Designing a minibinder for the UPF0235 protein CFH03_01348

The target is UPF0235 protein CFH03_01348, from unclassified Alphaproteobacteria.

Target sequence: MADSSPFSKAPGGTFLNLRLTPKASENRIGPVVTDADGEAVLKVAVTAPPEDGKANKAMIKLLAQSWRLPKIALSVKKGATGQRKTLLIDAPVAELLKRVDKNS

Starting binder sequence: SSEERLKKIEEIMKVIIELFKEMGLYEAAEDAKEDLENGNALRAWKYYVRYAVRKYEENPGEYSDEAARLYNELLEKVKEV

Folding the sequences together gives this model.
């Protein structure tokens, strides 16, 4: 059976399923885990508070820096107010997979 | 020439900044301004164009006449690069 991925092809780039933890002790990207519903998600932690907008901005900045993309390339598509989110990323899936692997 | 191409790309970024302001996308306008000022236009301009097109086309007809003029100017300038 093929393992599920938190990335999938989207119109205009890539969808990413993630789980954001605000108010963490440090910023962190990864690991990829399987949530209770069986969906693969990328765990992301940021030190910013959980207040809407602040944690999302910190998450986008962290991912953009790590993946060497401009922040404008990442946007929240679903889950603006919850921990489970879907991002739209203006980059091909194959490029993002390489970048996640290198950051492991 | 590469100098001429860069000038065209920088003009695209200037149009994008004005368009974002007219669309109320003030954070995107500031990000674009920062990238232009820091010499990042070559790396970033296509991302800004794609973002502008997506945001504009999500709500067609909801923007001012000036935004529409700037959007059309953007599309024409992109064709020249």
């Amino acid at each position: 059976m093929a393992d599920s991925s938190p990335f999938s092809k989207a119109p205009g780039g890539t969808f990413l399923n993630l789980r954001l933890t605000p108010k963490a002790s440090e910023n962190r990207i990864g690991p990829v885990v399987t949530d209770a519903d069986g969906e693969a998600v990328l765990k992301v932690a940021v030190t910013a508070p959980p207040e809407d907008g602040k944690a999302n901005k910190a998450m986008i900045k962290l991912l953009a820096q790590s993946w060497r993309l401009p922040k404008i390339a990442l946007s929240v598509k679903k889950g603006a107010t919850g921990q489970r989110k879907t991002l739209l990323i203006d980059a091909p899936v194959a490029e993002l997979l390489k970048r996640v692997d290198k950051n492991s | 020439s590469s100098e001429e191409r860069l000038k065209k790309i920088e003009e695209i970024m200037k149009v994008i900044i004005e368009l974002f302001k007219e669309m109320g996308l003030y954070e995107a306008a500031e990000d674009a301004k920062e990238d232009l000022e820091n010499g990042n236009a070559l790396r970033a301009w296509k991302y800004y164009v794609r973002y502008a097109v997506r945001k504009y086309e999500e709500n067609p007809g909801e923007y001012s006449d000036e935004a529409a003029r700037l959007y059309n100017e953007l599309l024409e300038k992109v064709k020249e690069v």

All structures and effects described here are computed rather than measured, and real binding may differ.

Mutant 1. If the Y47D, E58Y mutant were made, would it lose grip on the target? Result: Yes, its predicted grip loosens greatly. In the starting design, our first running best, Tyr47 on the binder's third helix rests against the target's Leu69, Pro70, Ala73 and Asp90, while binder Glu58 only grazes target Lys77. The mutant has no reliable pose. Aspartate may suit this largely nonpolar patch poorly, especially beside an acid, but either mutation could be responsible.

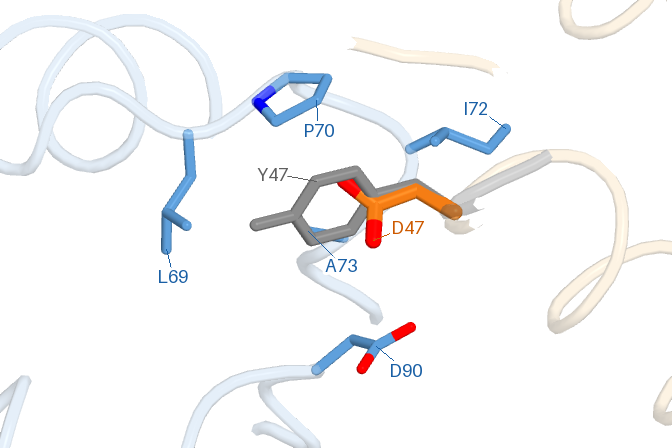
Y47D overlaid on the earlier pose near target Leu69, Pro70, Ala73 and Asp90, with the old side chain gray, the new one orange and target residues blue. Only one of the repeated predictions is pictured each time, with dashes for its possible hydrogen bonds; the text follows the consensus of the predictions, so the two can differ.

Mutant 2. Would R50W with E58R bind better or worse than the running best? Result: Far worse, by prediction. Binder Arg50, also on helix 3, lies against target Asp90 and forms a salt bridge with it. Tryptophan cannot supply that charge, and Arg58 would bring a positive group toward target Lys77. Both could hurt, though no dependable pose emerges to show how.

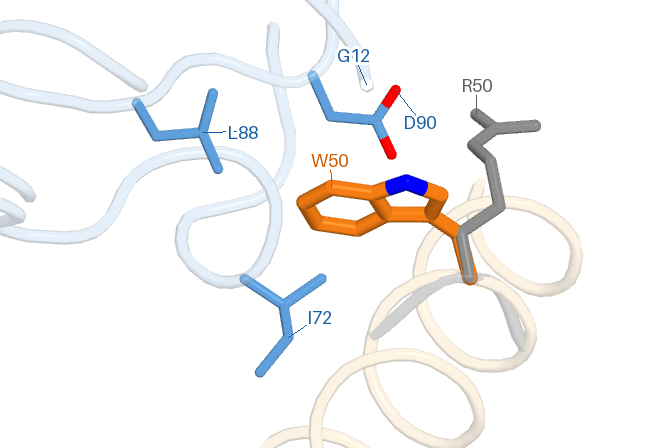
R50W overlaid on the earlier pose, with target Gly12, Ile72, Leu88 and Asp90.

Mutant 3. What is the expected effect of Y47W with R50N on binding? Result: It is expected to diminish binding greatly. The binder gains a larger ring at the target's Leu69 and Pro70 patch and loses the charge that pairs with target Asp90. Its placement becomes uncertain, so crowding and lost attraction both remain possible explanations.

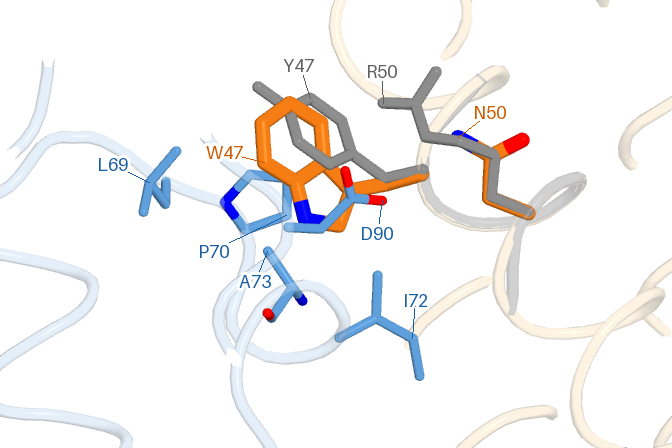
Y47W and R50N overlaid on the earlier pose, with target Leu69, Pro70, Ala73 and Asp90.

Mutant 4. Good or bad for binding: Y47R with R50A? Result: Very bad, as modelled. Alanine cannot keep the binder's salt bridge to target Asp90, and arginine at 47 puts a long, charged side chain by target Leu69 and Pro70. No credible pose is found, so moving the positive charge along the helix evidently does not compensate.

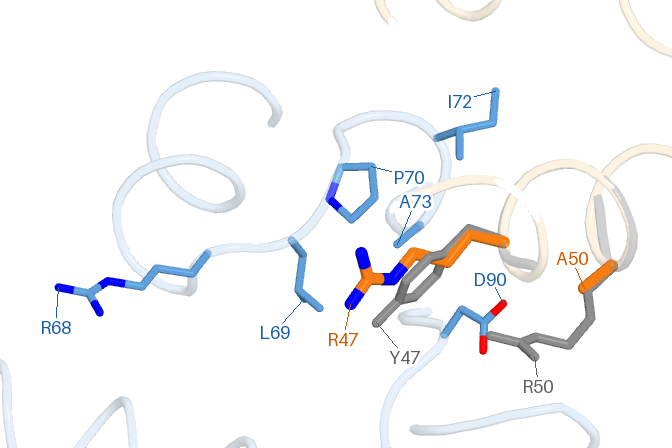
Y47R and R50A overlaid on the earlier pose, with target Arg68, Leu69, Pro70 and Asp90.

Mutant 5. Would the binder lose grip with R43S and Y51R? Result: Yes, its computed grip loosens sharply. On helix 3, binder Arg43 brushes the target loop from Arg68 to Pro70, and binder Tyr51 leans on target Ile72. The mutant has no settled position. A charged arginine is plausibly a poor neighbour for isoleucine, but shortening residue 43 may matter too.

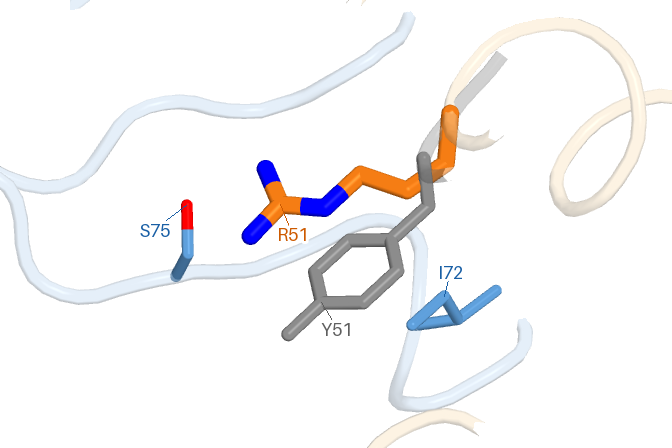
Y51R with target Ile72 and Ser75.

Mutant 6. Would Y48S with Y51I bind better or worse than the running best? Result: The prediction is far worse. Both of these binder tyrosines touch target Ile72. Serine at 48 offers little nonpolar surface, and isoleucine at 51 puts a branched shape in place of a flat ring. The pose becomes unreliable, perhaps because Ile72 loses its snug surroundings.

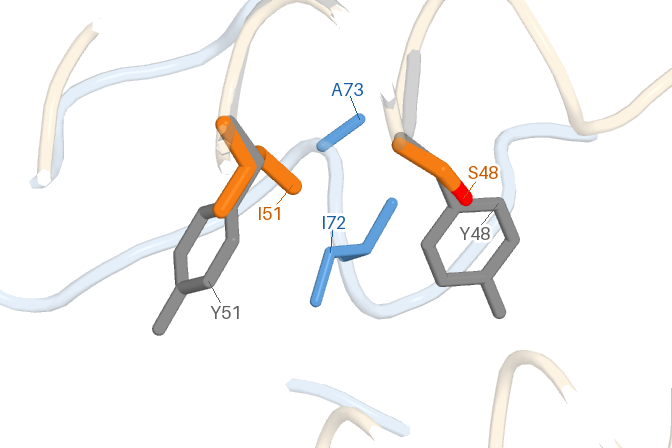
Y48S and Y51I overlaid on the earlier pose, with target Ile72 and Ala73.

Mutant 7. What effect should Y48W with Y51F have? Result: They are expected to diminish binding greatly. Both binder positions beside target Ile72 stay aromatic, but 48 grows and both lose their hydroxyl groups. The model cannot place this mutant with confidence. Keeping rings here is apparently not enough, and the contacts do not reveal which change is costly.

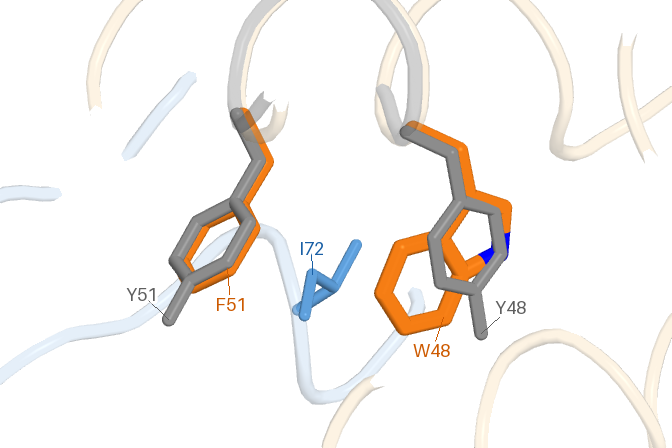
Y48W and Y51F overlaid on the earlier pose, with target Ile72.

Mutant 8. Good or bad for binding: R43L with R54L? Result: Predicted to be very bad. Binder Arg54, on helix 3, hydrogen bonds to target Ser75 and lies against target Leu88, although it is close to the positive Lys77. Leucine removes that repulsion but also the hydrogen bond, while Leu43 changes a light contact with the target's Arg68 loop. No trustworthy pose remains, suggesting that at least one arginine supplies something leucine cannot.

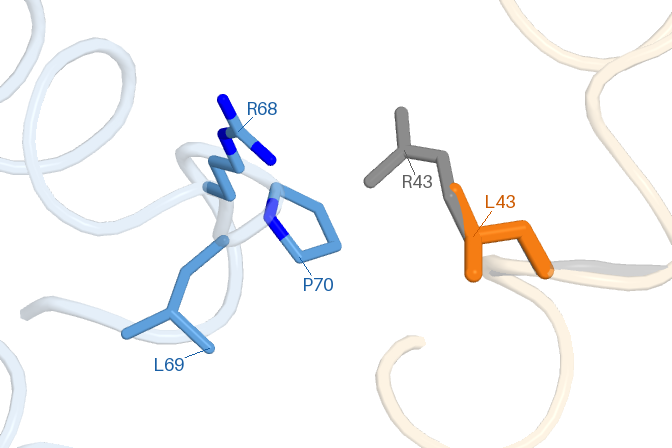
R43L overlaid on the earlier pose, with target Arg68, Leu69 and Pro70.

Mutant 9. If E27R and R54H were made, would the grip weaken? Result: Yes, it is predicted to loosen greatly. Binder Glu27, on helix 2, forms a salt bridge with target Lys57, and arginine would turn that attraction into repulsion. Histidine at 54 may be too short to reach target Ser75. The mutant cannot be positioned reliably, so both explanations are inferences.

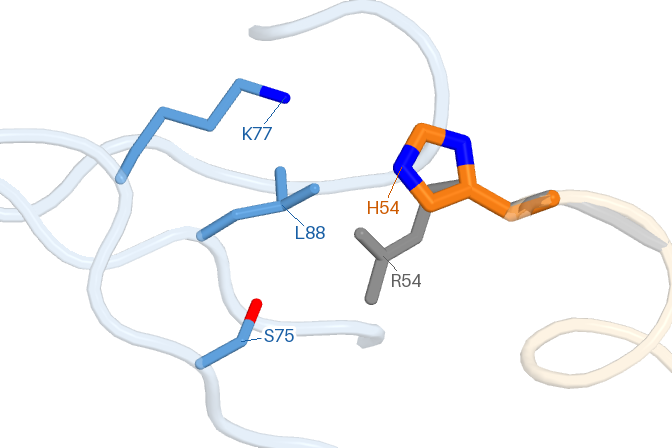
R54H overlaid on the earlier pose, with target Ser75, Lys77 and Leu88.

Mutant 10. Would Y47V with Y51A bind better or worse than the running best? Result: Far better, by prediction, and it becomes the running best. Binder Val47 keeps target Leu69 and Pro70 but leaves Ala73 and Asp90, while binder Ala51 touches both Ile72 and Asp90. The pose shifts: binder Ala28 meets Ile72, and Glu27 pairs with target Lys71. There are apparent costs, since binder Arg50 loses its salt bridge to Asp90, Arg54 loses its bond to Ser75, and Arg43 nears the like charge of target Arg68. The smaller side chains probably let the helices settle into a better fit, though the credit belongs to the pair.

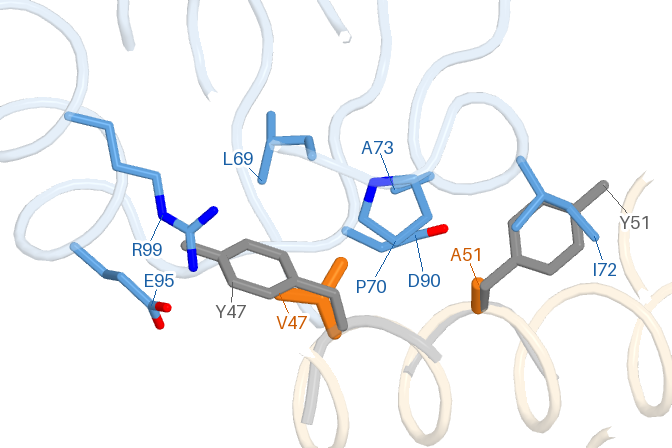
Y47V and Y51A, with the old binder overlaid on the new pose, near target Leu69, Pro70, Ile72 and Asp90.

Mutant 11. What is the expected effect of A44L with A51Y? Result: It is expected to diminish binding. On helix 3, binder Leu44 reaches target Pro70, where alanine has no steady contact. The restored Tyr51 touches target Ile72 but not Asp90, and the pose shifts. Binder Val47 trades target Leu69 for Ala73 and Asp90, Arg50 regains its salt bridge, and Ala28 leaves Ile72. This resembles the starting arrangement, suggesting that the ring at 51 obstructs the newer fit.

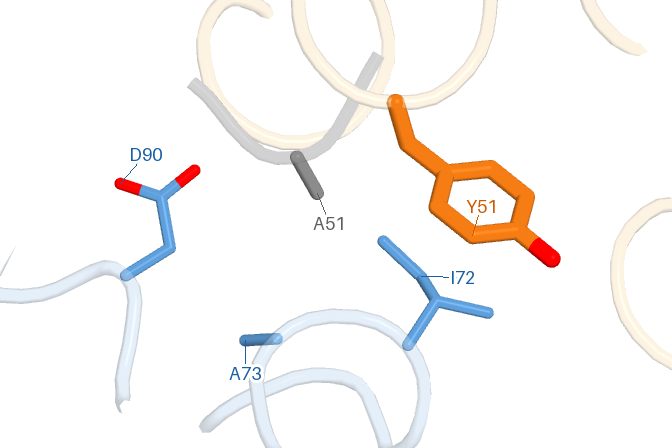
A51Y with target Ile72, Ala73 and Asp90.

Mutant 12. Good or bad for binding: R43E with E76R? Result: Very bad, as computed. Binder Arg43 lies against target Arg68 despite their like charges, and glutamate replaces that contact with a salt bridge. Yet binder Ala51 and Arg54 both lose their packing against target Asp90. Binder residue 76, on helix 4, has no steady target contact in either form. The new charge pair may pull the binder out of its fit, or Arg76 may act indirectly.

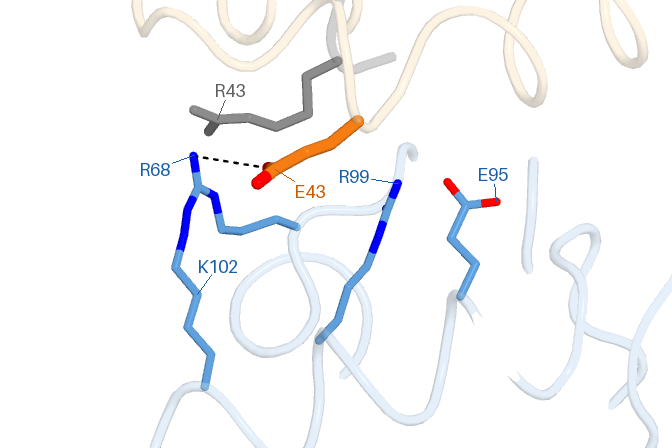
R43E with target Arg68, Glu95, Arg99 and Lys102.

Mutant 13. Would R50W with R54N cost the binder its grip? Result: Yes, the modelled grip loosens greatly. Binder Trp50 extends arginine's contacts with target Asp90 and Pro92 to Ala91 and Glu95. In the running best, binder Arg54 forms a salt bridge with Asp90 and hydrogen bonds to the target's Ile72 backbone. Asn54 instead bonds to Asp90 and the target's Gly12 backbone. With both arginines gone, neither position offsets Asp90's charge, which may outweigh the wider contact.

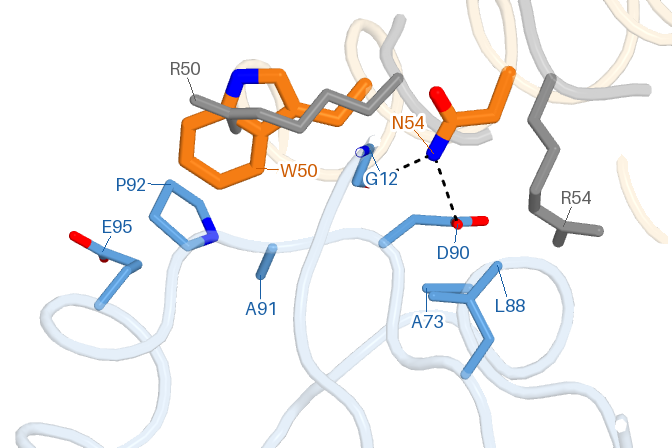
R50W and R54N with target Gly12, Asp90, Ala91, Pro92 and Glu95.

Mutant 14. Would N40D with R50Q bind better or worse than the running best? Result: Neither; the prediction is about the same, and the running best stands. Binder Gln50 keeps target Asp90, gives up Pro92, and lies against Gly12, hydrogen bonding to its backbone. Binder residue 40, on helix 3, has no lasting target contact before or after. In this pose, position 50 seems able to do without a charge while Arg54 is present.

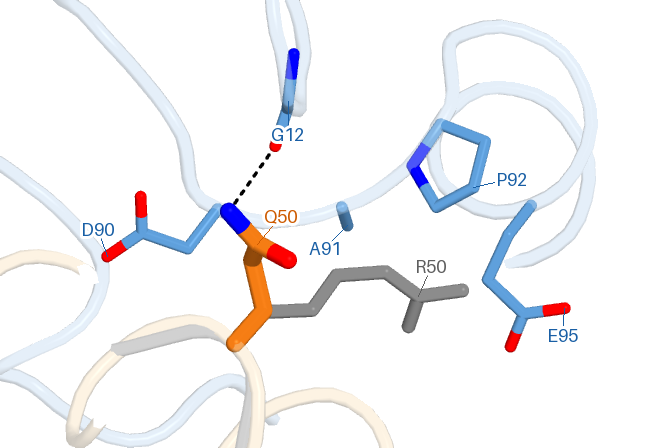
R50Q with target Gly12, Asp90 and Pro92.

Mutant 15. What effect should A28K with R54K have? Result: They are expected to diminish binding greatly. Binder Ala28, on helix 2, sits against target Ile72, where a long, charged lysine may not fit. Lysine at 54 keeps the charge but lacks arginine's broad tip, which can engage both target Asp90 and the Ile72 backbone. Without a convincing pose, the two effects cannot be separated.

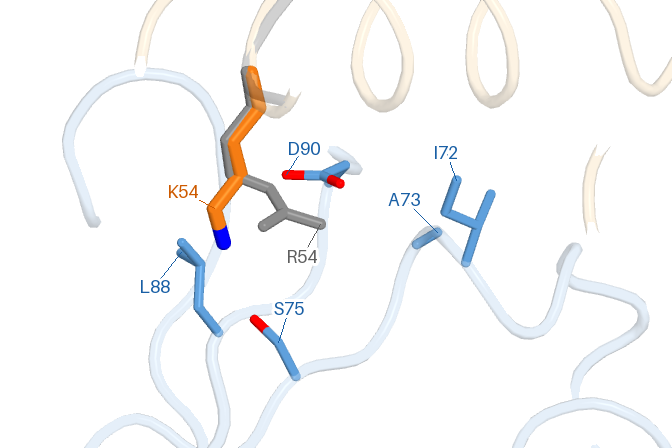
R54K overlaid on the earlier pose, with target Ile72, Ser75, Leu88 and Asp90.

Mutant 16. Good or bad for binding: A28P with R50Q? Result: Predicted to be very bad. Binder Pro28 still touches target Ile72, and Gln50 makes the same Gly12 and Asp90 contacts as in mutant 14. The contacts do not explain the drop. Since R50Q is tolerated in that mutant, suspicion falls on proline, which lacks a backbone NH and may distort helix 2.

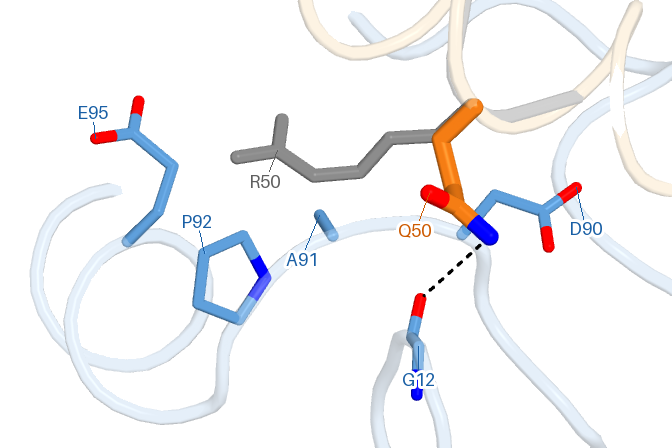
R50Q with target Gly12, Asp90 and Pro92.

Mutant 17. If A28E and N40L were made, would the grip weaken? Result: Yes, it is predicted to loosen sharply. Binder Glu28 only skims target Ile72, and Leu40 makes no steady target contact. The pose shifts: binder Glu27 swaps target Lys71 for Lys57, Val47 swaps Leu69 for Ala73, Ala44 meets Pro70, and Arg50 no longer rests against Asp90. A large, charged residue at 28 probably pushes the binder toward its starting arrangement.

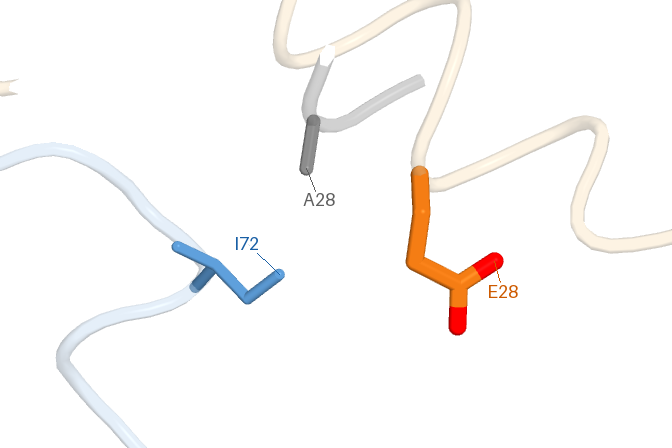
A28E with target Ile72.

Mutant 18. Would F20W with A28S bind better or worse than the running best? Result: Neither; it is computed to be about the same and is not kept. Binder residues 20, on helix 1, and 28 touch target Ile72 before and after, while binder Tyr48 and Ala51 lose that contact. The larger ring may take over some of their role, and serine seems small enough for position 28.

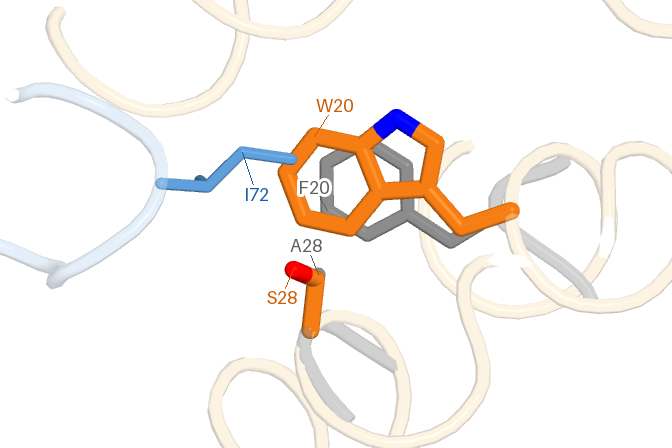
F20W and A28S with target Ile72.

Mutant 19. What is the expected effect of Y26H with A44L? Result: It is expected to enhance binding, and this becomes the running best. Binder Leu44 adds a nonpolar contact with target Pro70 that alanine lacks, while residue 26, on helix 2, has no steady target contact in either form. Leucine is the likelier contributor, although it is never tested alone. Its presence here also supports blaming Tyr51 in mutant 11.

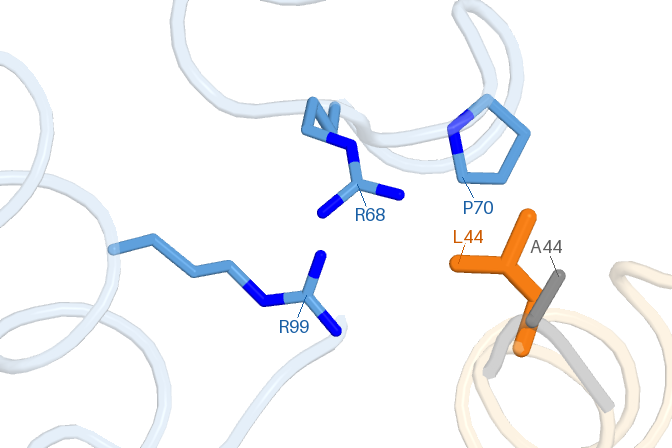
A44L with target Arg68, Pro70 and Arg99.

Mutant 19 is the best design overall. It carries Y26H, A44L, Y47V and Y51A, has a confidently modelled interface, and is predicted to bind far better than the start.

Final binder sequence: SSEERLKKIEEIMKVIIELFKEMGLHEAAEDAKEDLENGNALRLWKVYVRAAVRKYEENPGEYSDEAARLYNELLEKVKEV

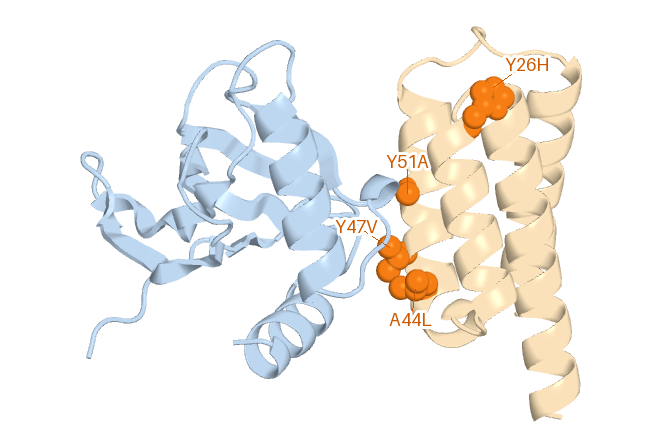
The final complex, with the target pale blue, the binder pale orange and side chains that differ from the start shown as orange spheres.

What does this target want from a binder? The predictions favor a close nonpolar fit around its Leu69, Pro70 and Ile72. Binder Phe20, Ala28, Tyr48, Ala51 and Lys55 surround Ile72, while Leu44, Val47 and Tyr48 cover Pro70, with Val47 also reaching Leu69. Small side chains are favored at 28 and 51, a compact nonpolar one at 47, and probably leucine at 44.

Polar contacts frame this patch. Binder Glu27 and Asp31 pair with target Lys71, and Glu58 with target Lys77. Binder Arg54 links target Asp90 to the Ile72 backbone, while Arg43 and Arg50 bond to the target backbone at Arg68 and Gly12. The predictions favor keeping arginine at 43 and 54 despite nearby positive charges, whereas 50 appears to accept glutamine.

They disfavor proline or long charged residues at 28, charge or large rings at 47, and bulk at 51. An added salt bridge or a wider contact does not guarantee better predicted binding. Because every mutant changes two residues, these preferences for single positions remain inferences.